The target was a DUF2110 family protein from a Nitrososphaeria archaeon.

Target sequence: MLVIWVPGEKHDKVLSRILSDDLASRASVISRDAKLLTGREGYYIRVMGTEEQETRAKELVGEDGRVVTGAELEEVVKALKEEDERSLSGMGLLFGGG

Starting nanobody, numbered sequentially along the chain: QVQLQESGGGLVQPGGSLRLSCAASGRTSNIFASSWFRQAPGKEREFVAVAIGSSGVTFYADSVQGRFTVSRDDAKNTVYLQMNSLKPEDTAVYYCAIRIEINPYGDARYWGQGTQVTVSS

Backbone model:
């Protein structure tokens, strides 16, 4: 799993490079506003695929972003897991109060 | 499963126009990105255009910038490529690809079978 941080002004360009590349675009790719996950500015792009696909995506990012590691990576993963749990649990408090 | 059907290809003279369509059917909710690629004989497949999300942000290869326009009709799950000022070097098989977000952790990517565009006098 690869997580990249990009500044807001670079986000669409970097995402476009990944999604337009024949190899990297075969991976699972999601993008999230960093404010929604960690309160930071910018965006996270998560690429999940084969080693070759993830390596190609990293190359395409170049100097326009950075690989997320360590505690920041753990924070992003936790936030994505919480988002998924909210989606699966449903939020039908108004309609599913039974 | 998602199925993609391209249409609108054909033979056209230089300077002419074509509109390609890519209709998606099956499990098509939450299309995240819609792209066009093309492949000329003896060449690698190359990127043409992408429309990202519902924001309508679009990007184009340099070779088609200003001549091609990608657009989407989300109600019909259809993406279009309007191709104007066509040149012989635009001759290729054009492929549609879409990405559908399945959940917060993943997406699915689907390809069409391609439609031939031939630009010659």
């Amino acid at each position: 799993m690869l997580v990249i941080w990009v500044p807001g002004e670079k986000h669409d360009k970097v995402l476009s490079r990944i999604l337009s590349d024949d190899l990297a675009s075969r991976a699972s790719v999601i993008s999230r506003d960093a404010k929604l996950l960690t309160g930071r500015e910018g965006y996270y792009i998560r690429v999940m695929g084969t080693e070759e696909q993830e390596t190609r995506a990293k190359e395409l990012v170049g100097e326009d972003g950075r690989v997320v590691t360590g505690a920041e990576l753990e924070e992003v993963v936790k936030a994505l897991k919480e988002e998924d749990e909210r989606s699966l649990s449903g939020m039908g408090l108004l309609f599913g109060g039974g | 499963q998602v199925q993609l059907q391209e249409s609108g290809g054909g033979l056209v003279q230089p300077g002419g126009s074509l509109r390609l369509s890519c209709a998606a059917s099956g499990r098509t909710s939450n299309i995240f990105a819609s792209s066009w690629f093309r492949q000329a004989p003896g060449k690698e497949r190359e990127f043409v255009a992408v429309a990202i999300g519902s924001s309508g942000v679009t990007f184009y290869a340099d070779s088609v910038q200003g001549r091609f326009t990608v657009s989407r009709d989300d109600a019909k799950n259809t993406v279009y490529l309007q191709m104007n000022s066509l040149k012989p070097e635009d001759t290729a098989v054009y492929y549609c690809a879409i990405r559908i977000e399945i959940n917060p952790y993943g997406d699915a990517r689907y390809w069409g079978q391609g439609t031939q565009v031939t630009v010659s006098s």

All structures and changes in binding were computed from predicted interfaces, and none was measured.

## Trial 1: D107Y

With D107Y, the binder was predicted to hold the target more loosely than the starting design did. Neither version of this CDR3 position gave a reliable pose, so contacts could not explain the loss.

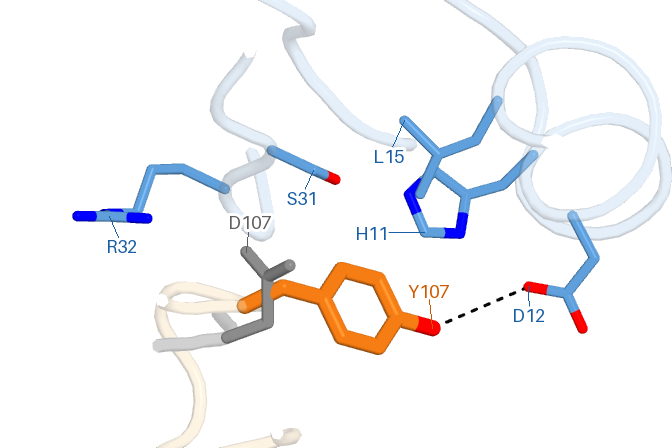
D107Y near target His11, Asp12 and Arg32, with the old binder laid onto the new pose (old side chain gray, new orange, target residues blue). Only one of the repeated predictions is pictured each time, with dashes for its possible hydrogen bonds; the text goes by what most predictions agree on, which may be fewer bonds.

## Trial 2: G106E

G106E made no appreciable difference to predicted binding. The CDR3 glycine had no defined contacts, and the glutamate only grazed target Ser28 and Arg46, forming no salt bridge. The starting design was retained.

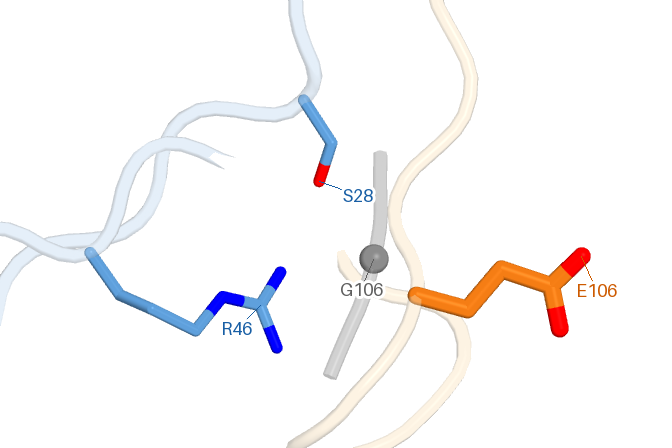
G106E beside target Ser28 and Arg46.

## Trial 3: P104W

Under P104W, the modelled interaction was essentially unaffected, and the mutation was set aside. The binder's placement remained uncertain with either proline or the much larger tryptophan at this CDR3 site.

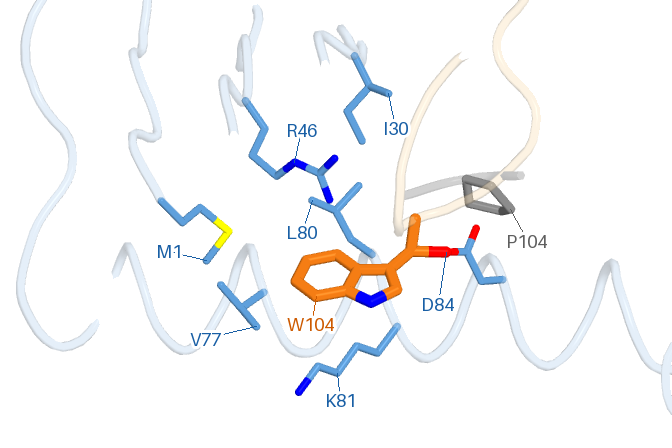
P104W near target Arg46, Leu80 and Asp84.

## Trial 4: F59L+Y105G

F59L+Y105G was predicted to favor complex formation and became the best design so far. A defined pose emerged, with Leu59 in CDR2 resting against target Ser16 and Ser20 on a helix, and the backbone of Gly105 in CDR3 hydrogen-bonding to target Arg46 and Asp84. Removing the tyrosine ring may have let the loop approach, although neither mutation was tested alone.

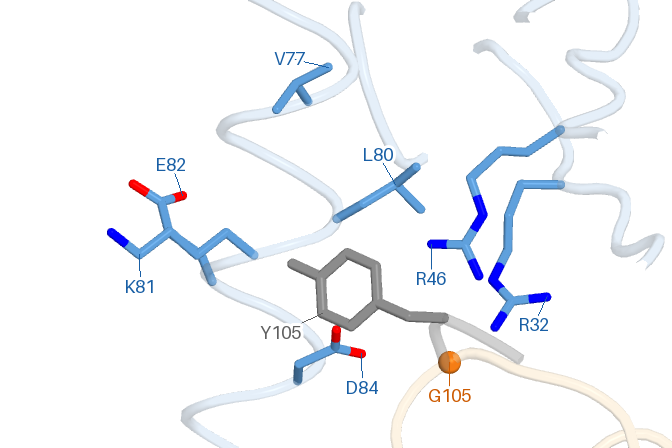
Y105G near target Arg32, Arg46 and Asp84.

## Trial 5: L59F+E101M

Relative to the best design so far, L59F+E101M lowered predicted affinity. Binder Phe59 met the same target serines as leucine had. In CDR3, Glu101 had formed a salt bridge with target Arg32, whereas methionine lay against target Ile30. That nonpolar contact may have been a poor exchange for the charge pair.

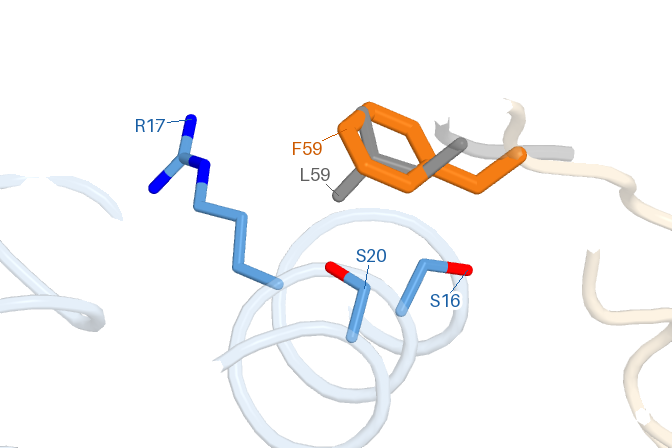
L59F beside target Ser16, Arg17 and Ser20.

## Trial 6: V57I+L59F

For V57I+L59F, the prediction was looser binding. In CDR2, Val57 had touched target Asp12 and Leu59 the target serines, but the variant could not be placed reliably. Two larger side chains may have crowded this helix.

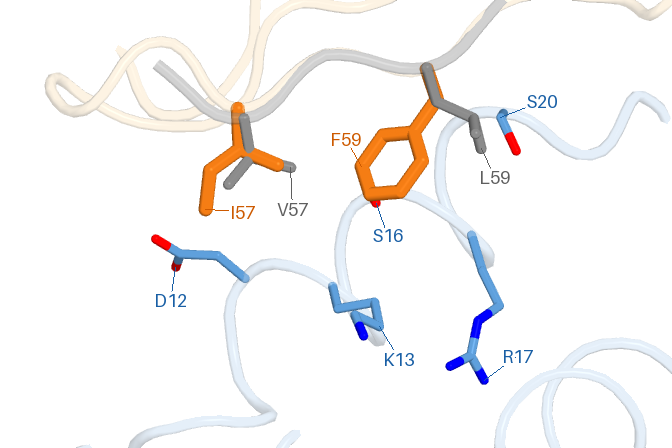
V57I+L59F laid onto the earlier pose, near target Asp12, Ser16 and Ser20.

## Trial 7: F32I+L59K+P104K

F32I+L59K+P104K hurt modelled binding. In CDR1, Ile32 kept the faint contacts of phenylalanine with target Leu15, Leu19 and Val29 and also brushed Ile30. Binder Lys59 retained the serine contacts but reached target Arg17, bringing like charges together. Binder Pro104 had rested on target Asp84 and Ser87, whereas lysine scarcely reached Asp84. Repulsion or lost packing could each have contributed.

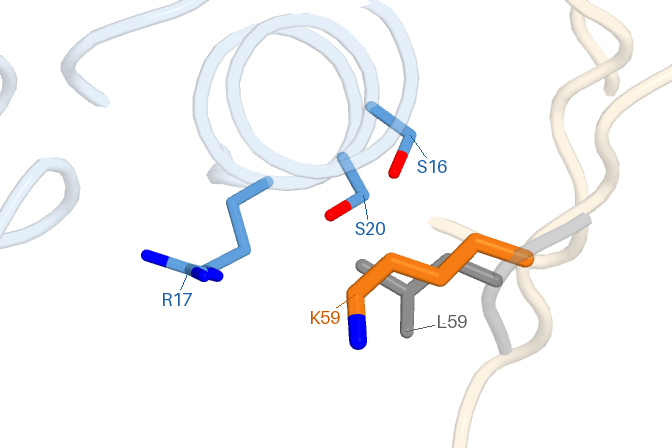
L59K beside target Ser16, Arg17 and Ser20.

## Trial 8: F32H+L59S+E101G

Under F32H+L59S+E101G, the predicted interaction was strongly disfavored, and no dependable pose remained. The mutations put polar residues where binder Phe32 had skirted a hydrophobic patch and Leu59 had met the target helix, and removed the charge paired with target Arg32. Their separate costs could not be resolved.

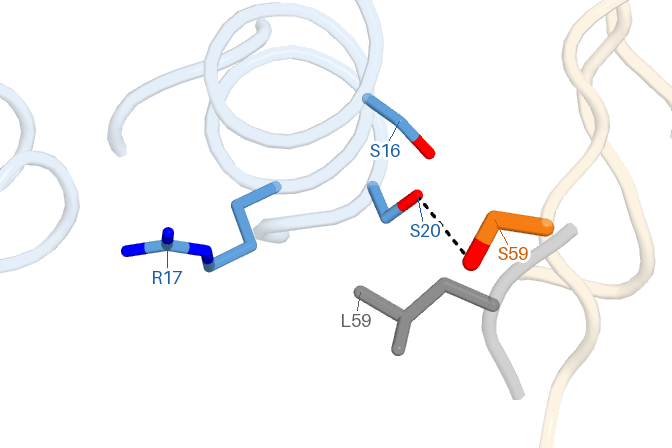
L59S with target Ser16, Arg17 and Ser20.

## Trial 9: D107S

D107S was predicted to leave complex formation about the same and was not adopted. In CDR3, Asp107 had packed against target Ser28 and Val29, hydrogen-bonding to the former and to the backbone of the latter. Serine kept hydrogen bonds to both, reaching Ser28 through its own backbone, which suggested that the charge was dispensable.

Elsewhere, binder Phe32 gained contact with target Ile30 and Ser31, and binder Arg45 formed a salt bridge with target Asp22, while binder Arg109 lost its bond to the backbone of target Ser25.

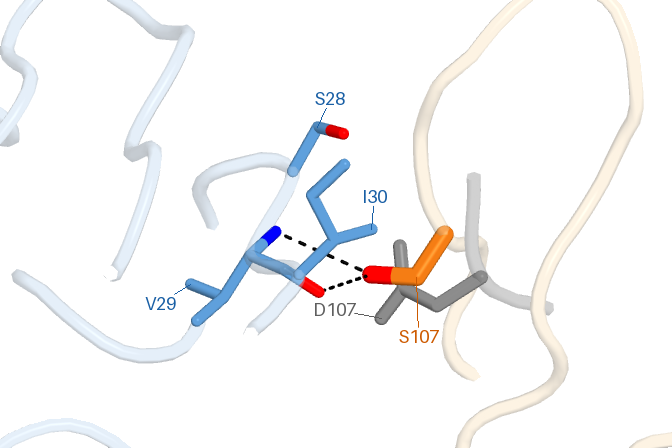
D107S beside target Ser28, Val29 and Ile30.

## Trial 10: L59F+R99Y+R109K

L59F+R99Y+R109K sharply lowered computed affinity and left the pose unresolved. In CDR3, Arg99 had lain against target Leu19 and hydrogen-bonded to the target backbone at Ser25 and Ala27, with binder Arg109 also bonding at Ser25. Arginine suits exposed backbone carbonyls because it donates hydrogen bonds in several directions. Tyrosine and lysine may have failed to match this, though binder Leu59 was replaced too.

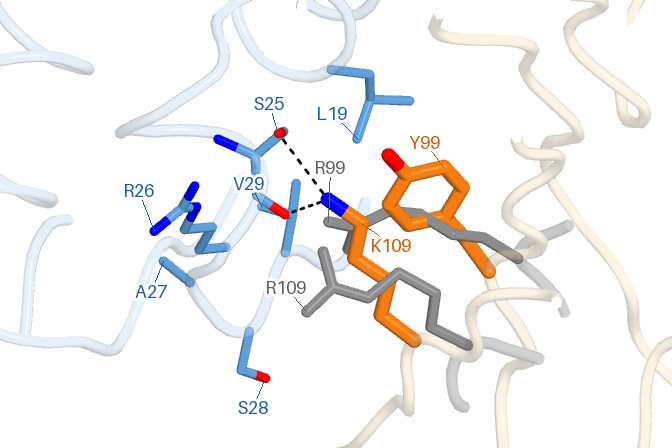
R99Y+R109K near target Leu19, Ser25 and Ala27.

## Trial 11: G105K

With G105K, this binder was expected to bind more loosely. The backbone of binder Gly105 had bonded to target Arg46 and Asp84, whereas the lysine variant had no settled pose. The loop, as it then stood, may have accommodated a side chain poorly.

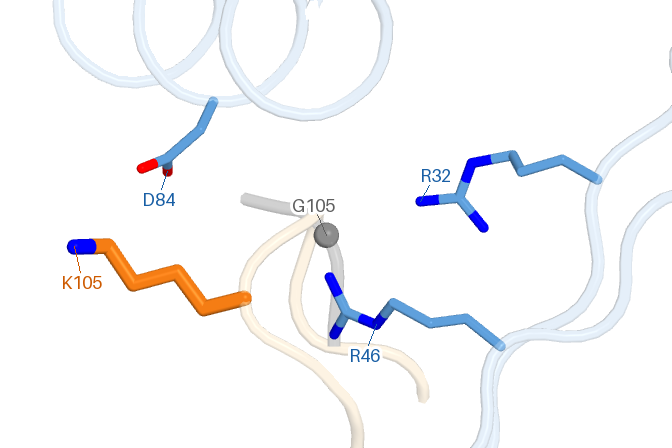
G105K near target Arg32, Arg46 and Asp84.

## Trial 12: I52L+R99D

I52L+R99D severely impaired predicted binding, leaving no credible placement. Ile52 in CDR2 had fitted against target Asp12, Leu15 and Ser16, and leucine altered its branching. Aspartate at binder position 99 lacked both the reach and the hydrogen-bond donors of arginine, a plausible but unisolated cause.

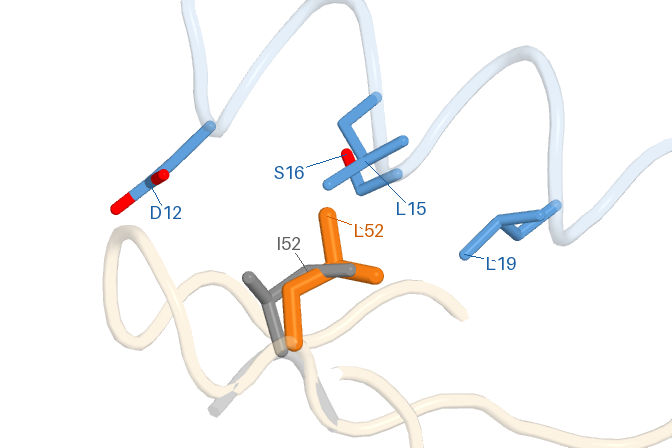
I52L laid onto the earlier pose, near target Asp12, Leu15 and Ser16.

## Trial 13: I31T+V57S+N103G

Under I31T+V57S+N103G, the modelled interaction was strongly favored, and this became the best design so far. Binder Ser57 preserved the packing of valine against target Asp12 and added a hydrogen bond, as a hydroxyl beside a carboxylate readily can.

Position 31 in CDR1 made no lasting contact before or after. In CDR3, Gly103 gave up the marginal contact of asparagine with target Ser87, and Arg109 lost its bond to the backbone of target Ser25. The new hydrogen bond and a more flexible CDR3 were both possible sources of the gain.

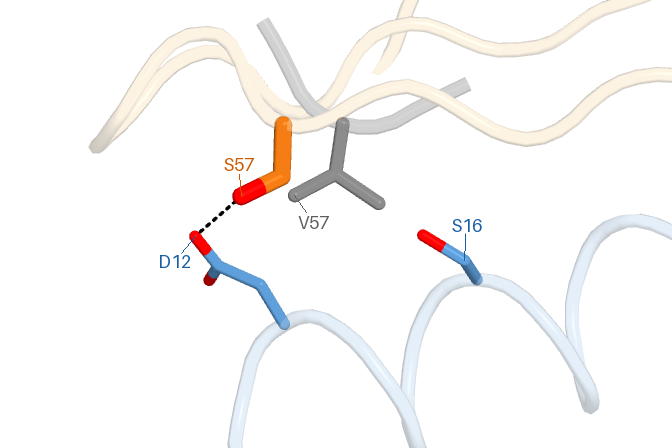
V57S beside target Asp12 and Ser16.

## Trial 14: I52F+S57R+R99W

I52F+S57R+R99W was predicted to disfavor complex formation markedly, and the pose became uncertain. Binder Ile52 and Ser57 had sat against the target helix around Asp12, and binder Arg99 against target Leu19. All three replacements were bulkier and may not have fitted.

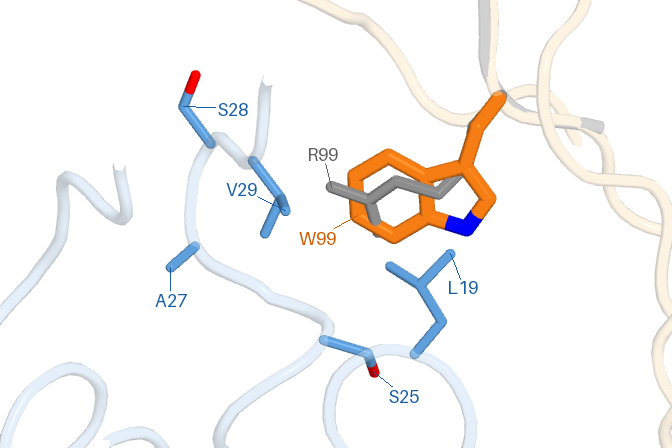
R99W laid onto the earlier pose, near target Leu19, Ser25 and Ala27.

## Trial 15: D107E+R109N

Against the best design so far, D107E+R109N greatly reduced predicted affinity. Binder Glu107 lay against target Ser28 and Ile30 without the hydrogen bonds that aspartate had made to Ser28 and Val29. Binder Arg109 had still hydrogen-bonded to target Ser25, though no longer to its backbone, and asparagine hardly reached that residue. One side chain was perhaps too long and the other too short.

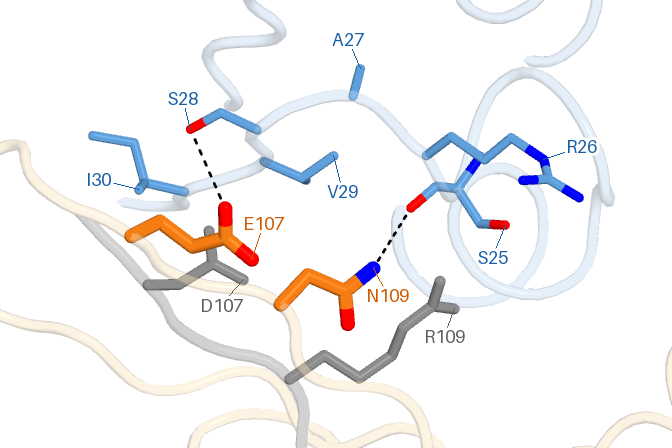
D107E+R109N near target Ser25, Ser28, Val29 and Ile30.

## Trial 16: R99T

For R99T, the prediction was much looser binding, with no reliable pose. This mutation isolated the importance of binder Arg99. Threonine was presumably too short to cover target Leu19 while bonding to the target backbone at Ser25 and Ala27.

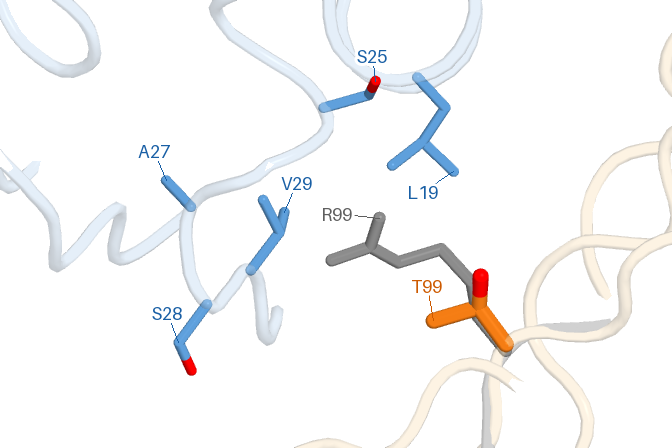
R99T laid onto the earlier pose, near target Leu19, Ser25 and Ala27.

## Trial 17: F32K+S54E+S57A

F32K+S54E+S57A badly hurt computed binding and left the binder's position undefined. Lysine introduced a charge where binder Phe32 had bordered target Leu15, Leu19 and Val29, and alanine removed the hydroxyl that suited target Asp12. Ser54 in CDR2 had made no persistent contact, so the role of glutamate there was unclear.

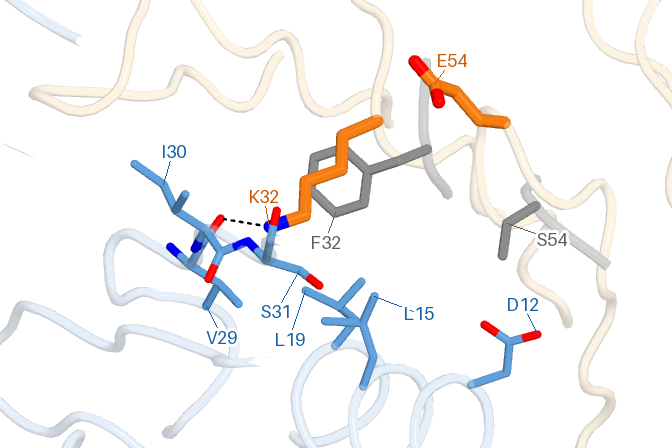
F32K+S54E near target Asp12, Leu15, Leu19 and Val29.

## Trial 18: R27Q+R109P

Under R27Q+R109P, the predicted interaction was heavily disfavored, and no clear pose survived. Arg27 in CDR1 had no stable target contact, whereas binder Arg109 had bonded to target Ser25. Proline may have both removed that bond and distorted CDR3, although its effect was not isolated.

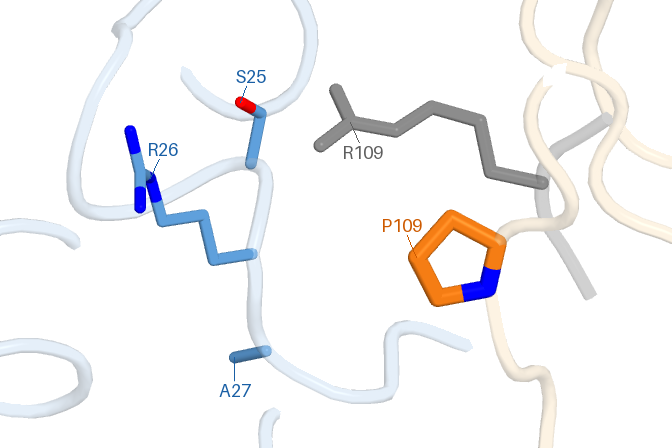
R109P near target Ser25, Arg26 and Ala27.

## Trial 19: G105K

G105K, now in the design carrying I31T+V57S+N103G, was predicted to favor complex formation and was kept. Binder Lys105 retained the backbone hydrogen bond to target Arg46 and replaced the one to target Asp84 with packing and a salt bridge. Binder Pro104 gained a backbone bond to target Arg46 and contact with Glu83 while losing contact with Leu88, and the backbone of binder Asp107 bonded to target Ser28.

The same mutation had weakened predicted binding in trial 11. Nearby Gly103 may have given the binder loop the freedom to accommodate lysine, but this was not tested separately.

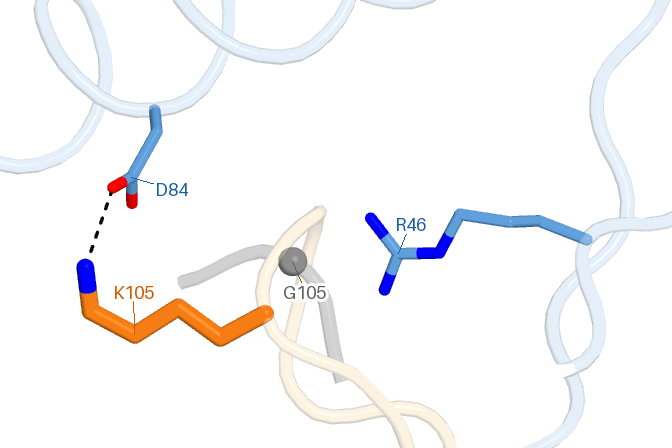
G105K beside target Arg46 and Asp84.

## The resulting design

The best design overall came from trial 19. It differed from the start by I31T+V57S+F59L+N103G+Y105K and was predicted to bind far better, through a confidently modelled interface.

Final sequence: QVQLQESGGGLVQPGGSLRLSCAASGRTSNTFASSWFRQAPGKEREFVAVAIGSSGSTLYADSVQGRFTVSRDDAKNTVYLQMNSLKPEDTAVYYCAIRIEIGPKGDARYWGQGTQVTVSS

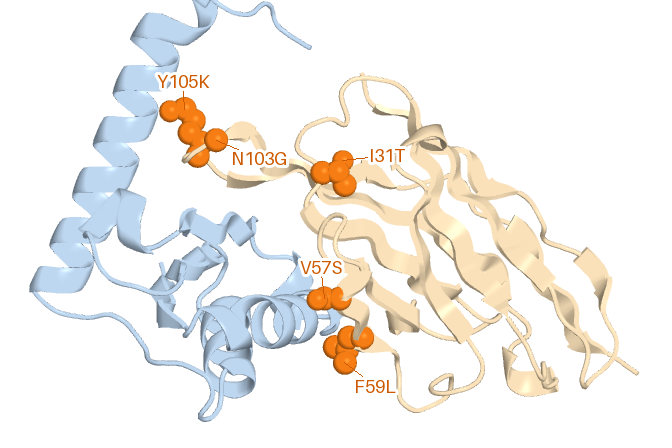
The final complex, with the target pale blue, the binder pale orange and side chains that differ from the start as orange spheres.

Along the target helix from Asp12 to Ser20, the predictions favored compact CDR2 side chains: aliphatic Ile52 and Leu59, supported by Val50 and framework Phe47, and a small hydrogen-bond donor at position 57. These preferences were inferred from combined mutations, and binder positions 47 and 50 were never varied.

In CDR3, they favored Arg99 for target Leu19 and the backbone of Ser25 and Ala27, an acidic residue at 101 for target Arg32, and a short polar residue at 107 for target Ser28 and Val29. Binder Pro104 and Lys105 engaged target Arg46 and Asp84, although lysine helped only once I31T+V57S+N103G was present.

The predictions argued most clearly against replacing binder Arg99. Less directly, they argued against adding bulk in CDR2, placing polar or charged residues at binder position 32, and giving up the polar contacts of binder Glu101, Asp107 and Arg109.